Nanobody substitutions against a nuclear transport factor 2 family protein

Target, a nuclear transport factor 2 family protein from Rhodobacterales: MNAPTDLINAVETYLDGIHECSVDKLNTVFHPASSLFDSDNGTVFVEPIESFLQDVSTRVSPASVGQAREAEILMIDYLSPINATVKIRIRAHKNVFVDHLAFVKGEAGWQIVAKIWHLERLVDDVADLSAA

Starting nanobody (numbered sequentially, not by an antibody scheme): QVQLAESGGGLVQPGGSLRLSCSASGGNFFTFEMGWYRQAPGKQRELVASISIGSGRLTNYADSVKGRFTISRDNVEKRVYLEMNNLKPEDTAVYYCNADYFGTEYWGQGTQVTVSS

None of these binders has been made or assayed, so all structures and binding effects are predictions.

1. Phe30Ile in the nanobody's CDR1 and Ser52Arg in CDR2 are together predicted to be very damaging. In the starting design, Phe30 rests against the target's Asp38, Phe45 and Trp117, while Ser52 only grazes target Leu119. The mutant cannot be placed on the target with confidence, so there are no new contacts to compare. Losing a ring beside two target aromatics could be responsible, as could adding a long, charged arginine. The starting design remains the parent sequence, on which the next mutant is built and against which it is judged.

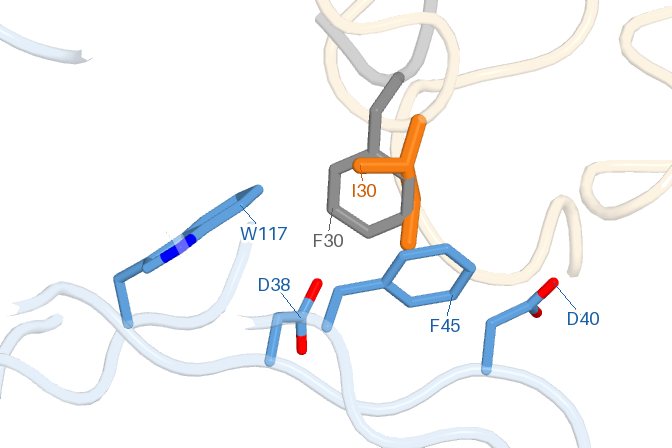
Phe30Ile beside target Asp38, Asp40, Phe45 and Trp117, with the old side chain in gray, the new one in orange and target residues in blue. Only one of the repeated predictions is pictured each time, with dashes for its possible hydrogen bonds; the text follows the consensus of the predictions, so the two can differ.

2. Phe30Tyr is favored by the calculation. The ring keeps its contacts with target Asp38, Phe45 and Trp117, and the residue now also hydrogen-bonds to Asp38 and touches Asp40. Tyrosine probably suits this partly aromatic, partly acidic patch because it offers both a flat ring and a hydroxyl that can donate to a carboxylate. Tyr30 enters the parent sequence.

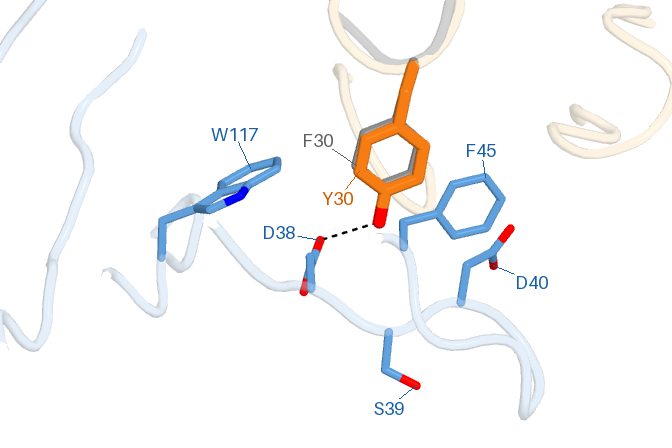
Phe30Tyr with target Asp38, Ser39, Asp40, Phe45 and Trp117.

3. Tyr101Leu, in CDR3, is predicted to be advantageous. The tyrosine hydrogen-bonds to target Thr58 and the backbone of Asp55 and lies against Arg59, whereas the leucine hardly reaches Arg59. Next door, binder Phe102 gains a contact with target Ala92. The contacts lost at position 101 do not explain an improvement, although removing the large ring may let Phe102 settle better. Leu101 is carried forward.

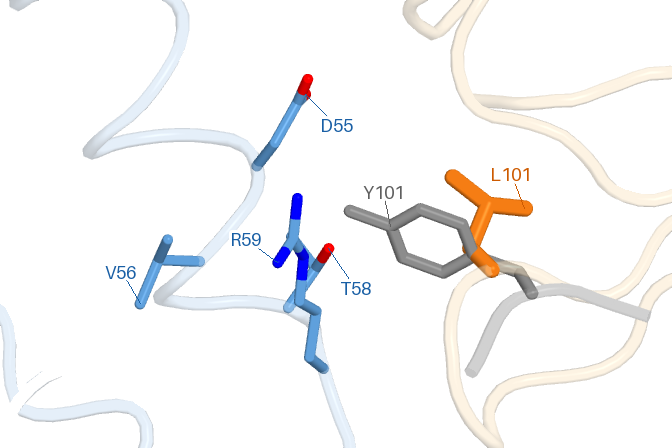
Tyr101Leu near target Asp55, Val56, Thr58 and Arg59.

4. Glu33Asp in CDR1, combined with Ser52His, is strongly disfavored by the calculation. The shorter acid retains the salt bridge to target Lys94, and His52 leans on target Leu122 where serine only brushed Leu119. Binder Ile53 picks up target Leu119, while binder Arg57 loses its contact with target His118. These modest shifts do not account for so large a penalty. The histidine may displace CDR2, or the shorter salt bridge may strain the fit, but the two effects cannot be separated. The parent sequence is unchanged.

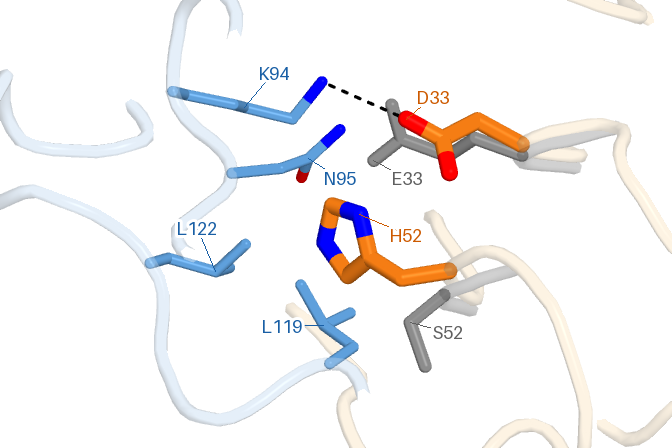
Ser52His and Glu33Asp with target Lys94, Asn95, Leu119 and Leu122.

5. Ser55Tyr, in CDR2, is predicted to be severely damaging. Serine and tyrosine both sit against target Asp40, so the contacts give no clear cause. One possibility is that a rigid ring is hard to accommodate beside this carboxylate and shields it from water without supplying a hydrogen bond. Ser55 stays.

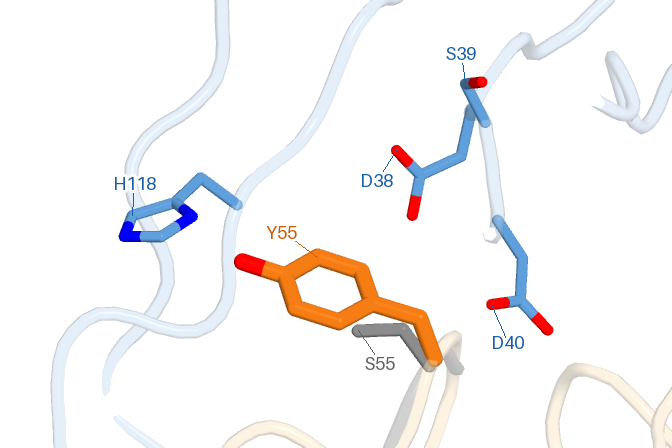
Ser55Tyr beside target Asp38, Ser39, Asp40 and His118.

6. Thr31Asn in CDR1 and Leu58Ile in CDR2 make a mutant that the calculation favors. Thr31 is only marginally in contact with target Glu47 and Asp55, but Asn31 hydrogen-bonds to both. Ile58 covers the same target residues as the leucine, namely Leu119, Arg121 and Leu122, and the backbone of binder Phe102 gains a hydrogen bond to target His93. An amide that reaches two acids is a plausible source of the gain, though neither substitution is examined alone. Both join the parent sequence.

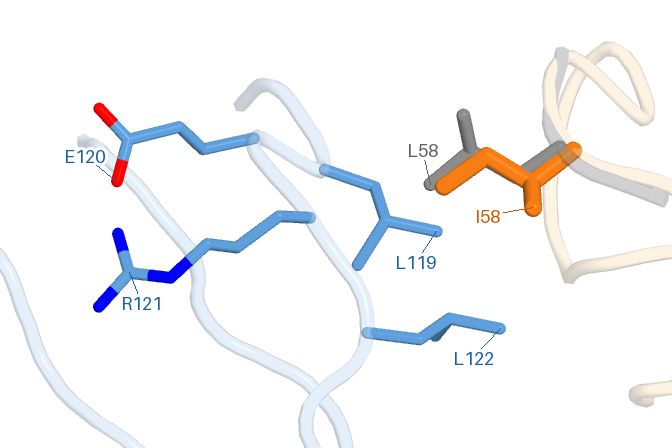
Leu58Ile against target Leu119, Glu120, Arg121 and Leu122.

7. Ile53Leu, in CDR2, is predicted to be tolerated, with essentially no change. Either isomer lies against the target's Phe97 and Trp117, which suggests that these rings accept an aliphatic side chain of this size wherever it branches. The parent sequence keeps Ile53.

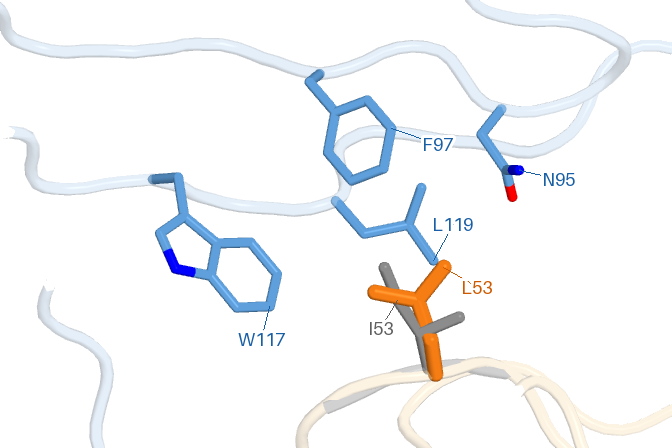
Ile53Leu with target Asn95, Phe97, Trp117 and Leu119.

8. Gly56Ala in CDR2, paired with Leu101Asn, is predicted to be advantageous. Glycine has no lasting target contact, whereas the alanine methyl meets target Leu119. Leu101, which in the current parent sequence rests against target Asp55 and Arg59, gives way to an asparagine that hydrogen-bonds to Asp55, Thr58 and Arg59. An amide can both donate and accept hydrogen bonds, which probably suits this polar stretch. Elsewhere, binder Arg57 gains a salt bridge to target Asp40 while releasing His118 and the Leu119 backbone, and binder Ile53 loses target Phe97. The benefit may come from either loop, and both substitutions are kept.

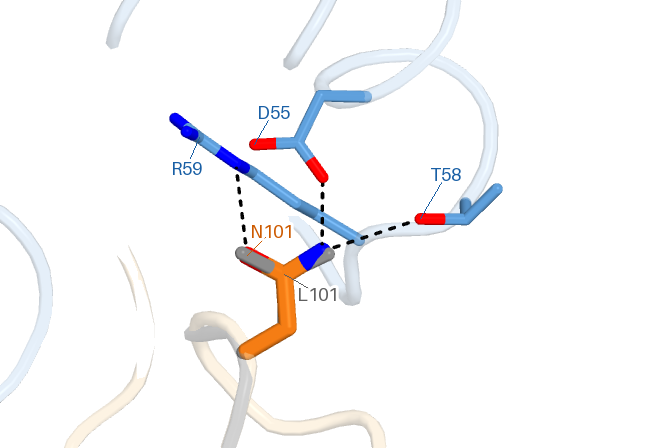
Leu101Asn beside target Asp55, Thr58 and Arg59.

9. Tyr30Arg together with Phe102Tyr is disfavored by the calculation. Arg30 forms a salt bridge with target Asp38 and still touches Phe45, but it lacks the tyrosine's contact with Trp117. Tyr102 behaves like the phenylalanine, lying against target Arg59, Ala92, His93 and Phe97 and keeping a main-chain hydrogen bond with Val60. Binder Asn28 gains a hydrogen bond to target Ser51, while those from binder Asn31 to target Glu47 and from binder Asn101 to target Arg59 disappear. The contacts point to the missing ring at position 30, although a cost from the added hydroxyl at 102 cannot be excluded. Neither substitution is retained.

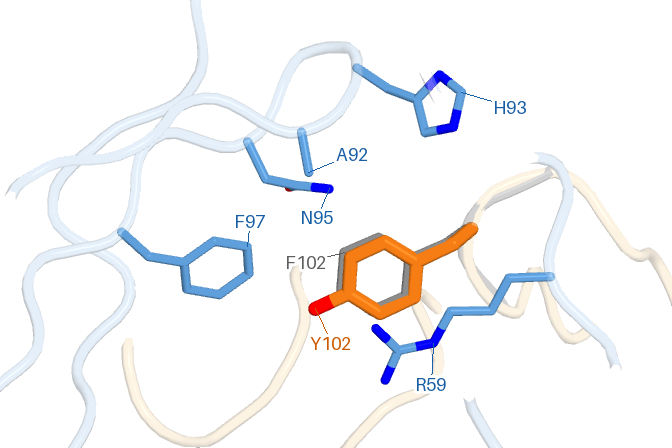
Phe102Tyr among target Arg59, Ala92, His93, Asn95 and Phe97.

10. Ala56Tyr, with Tyr106Met in CDR3, is predicted to be damaging. Tyr56 lies on target His118 instead of Leu119, and Met106 makes no consistent contact where the tyrosine skimmed target Thr58. Binder Asn101 loses its hydrogen bond to target Asp55, while binder Asn28 gains bonds to target Ser51 and Asp55. Changes this far from position 56 suggest that the binder shifts on the target, but either substitution could cause that. The parent sequence stands.

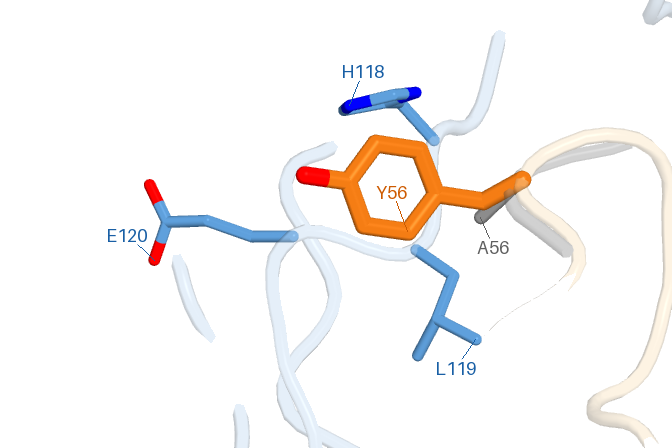
Ala56Tyr near target His118, Leu119 and Glu120.

11. Asn28Arg in CDR1 plus Ile58Lys comes out as neutral in the calculation. Arg28 replaces a hydrogen bond to target Glu47 with a salt bridge and also bonds to the backbone of target Val46. Lys58 preserves the contacts with target Leu119, Arg121 and Leu122, presumably through its methylene chain. Binder Ile53 regains target Phe97, and binder Asn101 loses its bond to target Arg59. The gains may be offset by that loss, or by the cost of ordering two flexible, charged side chains. The mutant is not carried forward.

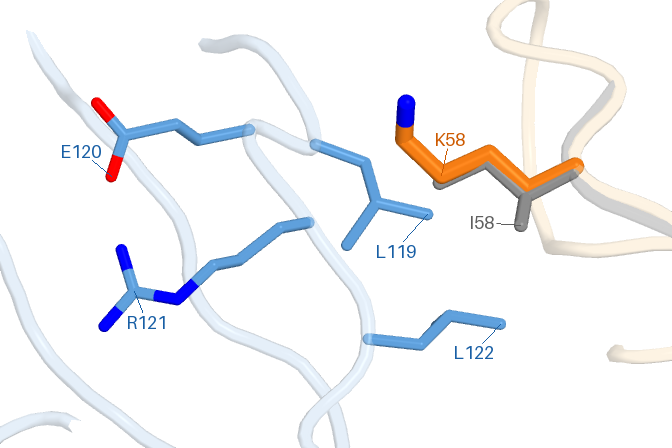
Ile58Lys alongside target Leu119, Glu120, Arg121 and Leu122.

12. Asn101Met is disfavored by the calculation. The hydrogen bonds to target Asp55, Thr58 and Arg59 all vanish, leaving methionine merely resting against Asp55. Because this substitution stands alone, it supports the inference that a compact polar group serves this site better than a flexible nonpolar chain. Asn101 remains in the parent sequence.

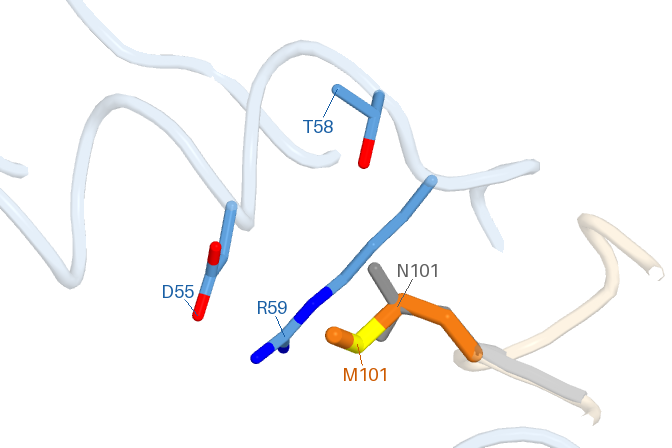
Asn101Met with target Asp55, Thr58 and Arg59.

13. Thr104Ser, in CDR3, is predicted to be tolerated, without gain or loss. Both residues hydrogen-bond to the backbone of target Thr58, so the threonine methyl appears to contribute little. Thr104 is left in place.

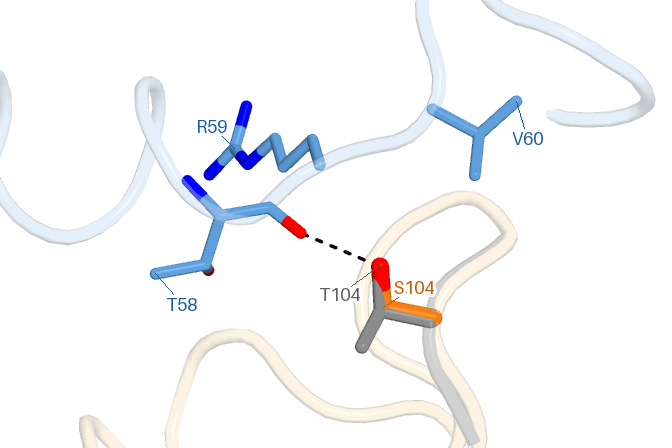
Thr104Ser near target Thr58, Arg59 and Val60.

14. Tyr30His and Ser55Lys together leave predicted binding about the same. Like tyrosine, His30 hydrogen-bonds to target Asp38 and lies against Asp38, Phe45 and Trp117. Lys55 gives up the serine's hydrogen bond to the backbone of target Ser39, but stays against Asp40 and adds a salt bridge to Asp38 and a hydrogen bond to His118. Position 55 thus seems able to hold a long side chain that is flexible and complements the nearby acids, although one substitution could be masking the other's cost. The parent sequence keeps Tyr30 and Ser55.

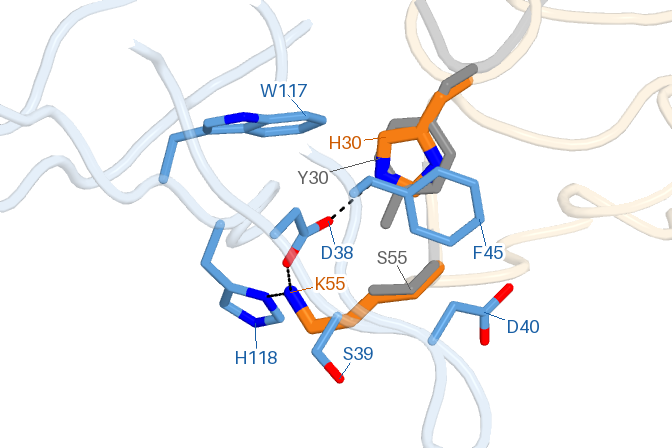
Tyr30His and Ser55Lys with target Asp38, Ser39, Asp40, Phe45, Trp117 and His118.

15. Ser55Trp is predicted to be damaging. The indole touches target Asp40 and His118, but the hydrogen bond to the Ser39 backbone is gone. Binder Ile58 also loses target Arg121, and binder Asn101 loses its bond to target Asp55. Taken with Ser55Tyr, this suggests that a bulky ring fits poorly here, and in this case it may push other parts of the interface out of place. The substitution is dropped.

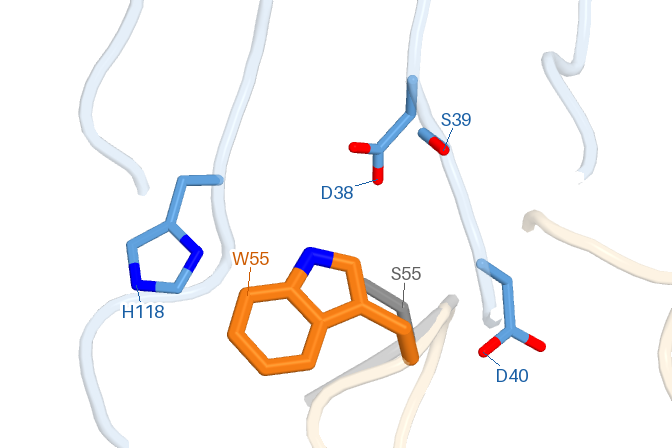
Ser55Trp next to target Asp38, Ser39, Asp40 and His118.

16. Ser52Arg with Gly54Ser, both in CDR2, is heavily disfavored by the calculation. Where Ser52 scarcely meets target Leu119, Arg52 presses against Leu122 and Lys94, bringing two positive charges close together. Ser54 contacts target Trp117 more fully than the glycine does, and binder Ile53 regains target Phe97. However, binder Ala56 and Ile58 both lose target Leu119, and Ile58 also loses Arg121. Repulsion and crowding at position 52 are plausible causes, though the loop may also need the flexibility of Gly54. Neither substitution is kept.

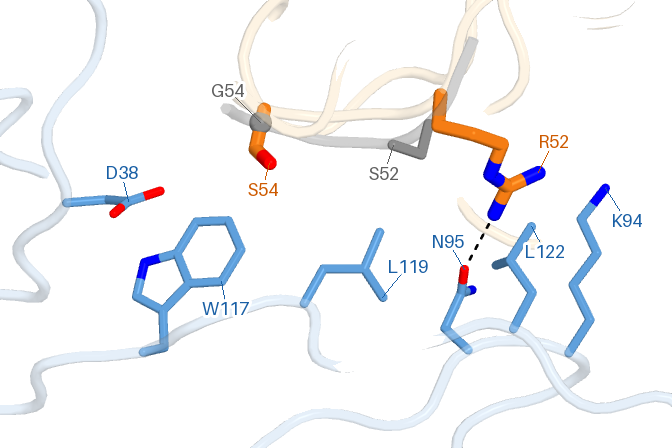
Ser52Arg and Gly54Ser with target Asp38, Lys94, Asn95, Trp117, Leu119 and Leu122.

The best design overall is mutant 8, which differs from the start by Phe30Tyr, Thr31Asn, Gly56Ala, Leu58Ile and Tyr101Asn. The calculation favors it over the starting nanobody by a wide margin, and its interface is modelled with confidence.

Final sequence: QVQLAESGGGLVQPGGSLRLSCSASGGNFYNFEMGWYRQAPGKQRELVASISIGSARITNYADSVKGRFTISRDNVEKRVYLEMNNLKPEDTAVYYCNADNFGTEYWGQGTQVTVSS

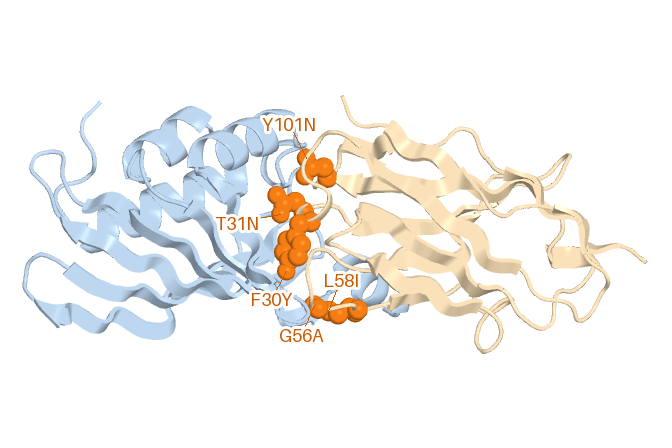
The whole final complex, with the target in pale blue, the binder in pale orange and the side chains that differ from the start as orange spheres.

Against this target, the predictions favor a binder that covers the aromatic and aliphatic patches and offers hydrogen bonds to the polar residues around them. In CDR1, position 30 does best with a ring that can also hydrogen-bond, meeting target Phe45, Trp117 and Asp38. Tyrosine improves on phenylalanine there, and histidine makes the same contacts as tyrosine. Binder Asn28 and Asn31 engage target Glu47, Asn31 also reaches Asp55, and binder Glu33 pairs with target Lys94. In CDR3, the favored arrangement is asparagine at 101 for target Asp55, Thr58 and Arg59, phenylalanine at 102 against target Arg59, Ala92, His93 and Phe97, and threonine or serine at 104.

In CDR2, the predictions favor aliphatic side chains at 53, 56 and 58 along target Trp117, Leu119, Arg121 and Leu122, with serine at 52 and 55 and with Arg57 paired to target Asp40. They argue most directly against large aromatics at binder position 55 and methionine at 101. Every mutant with a larger residue at 52 fares very poorly, and those with a nonaromatic residue at 30 or tyrosine at 56 are also disfavored, so these are best avoided too, although each appears only alongside a second substitution.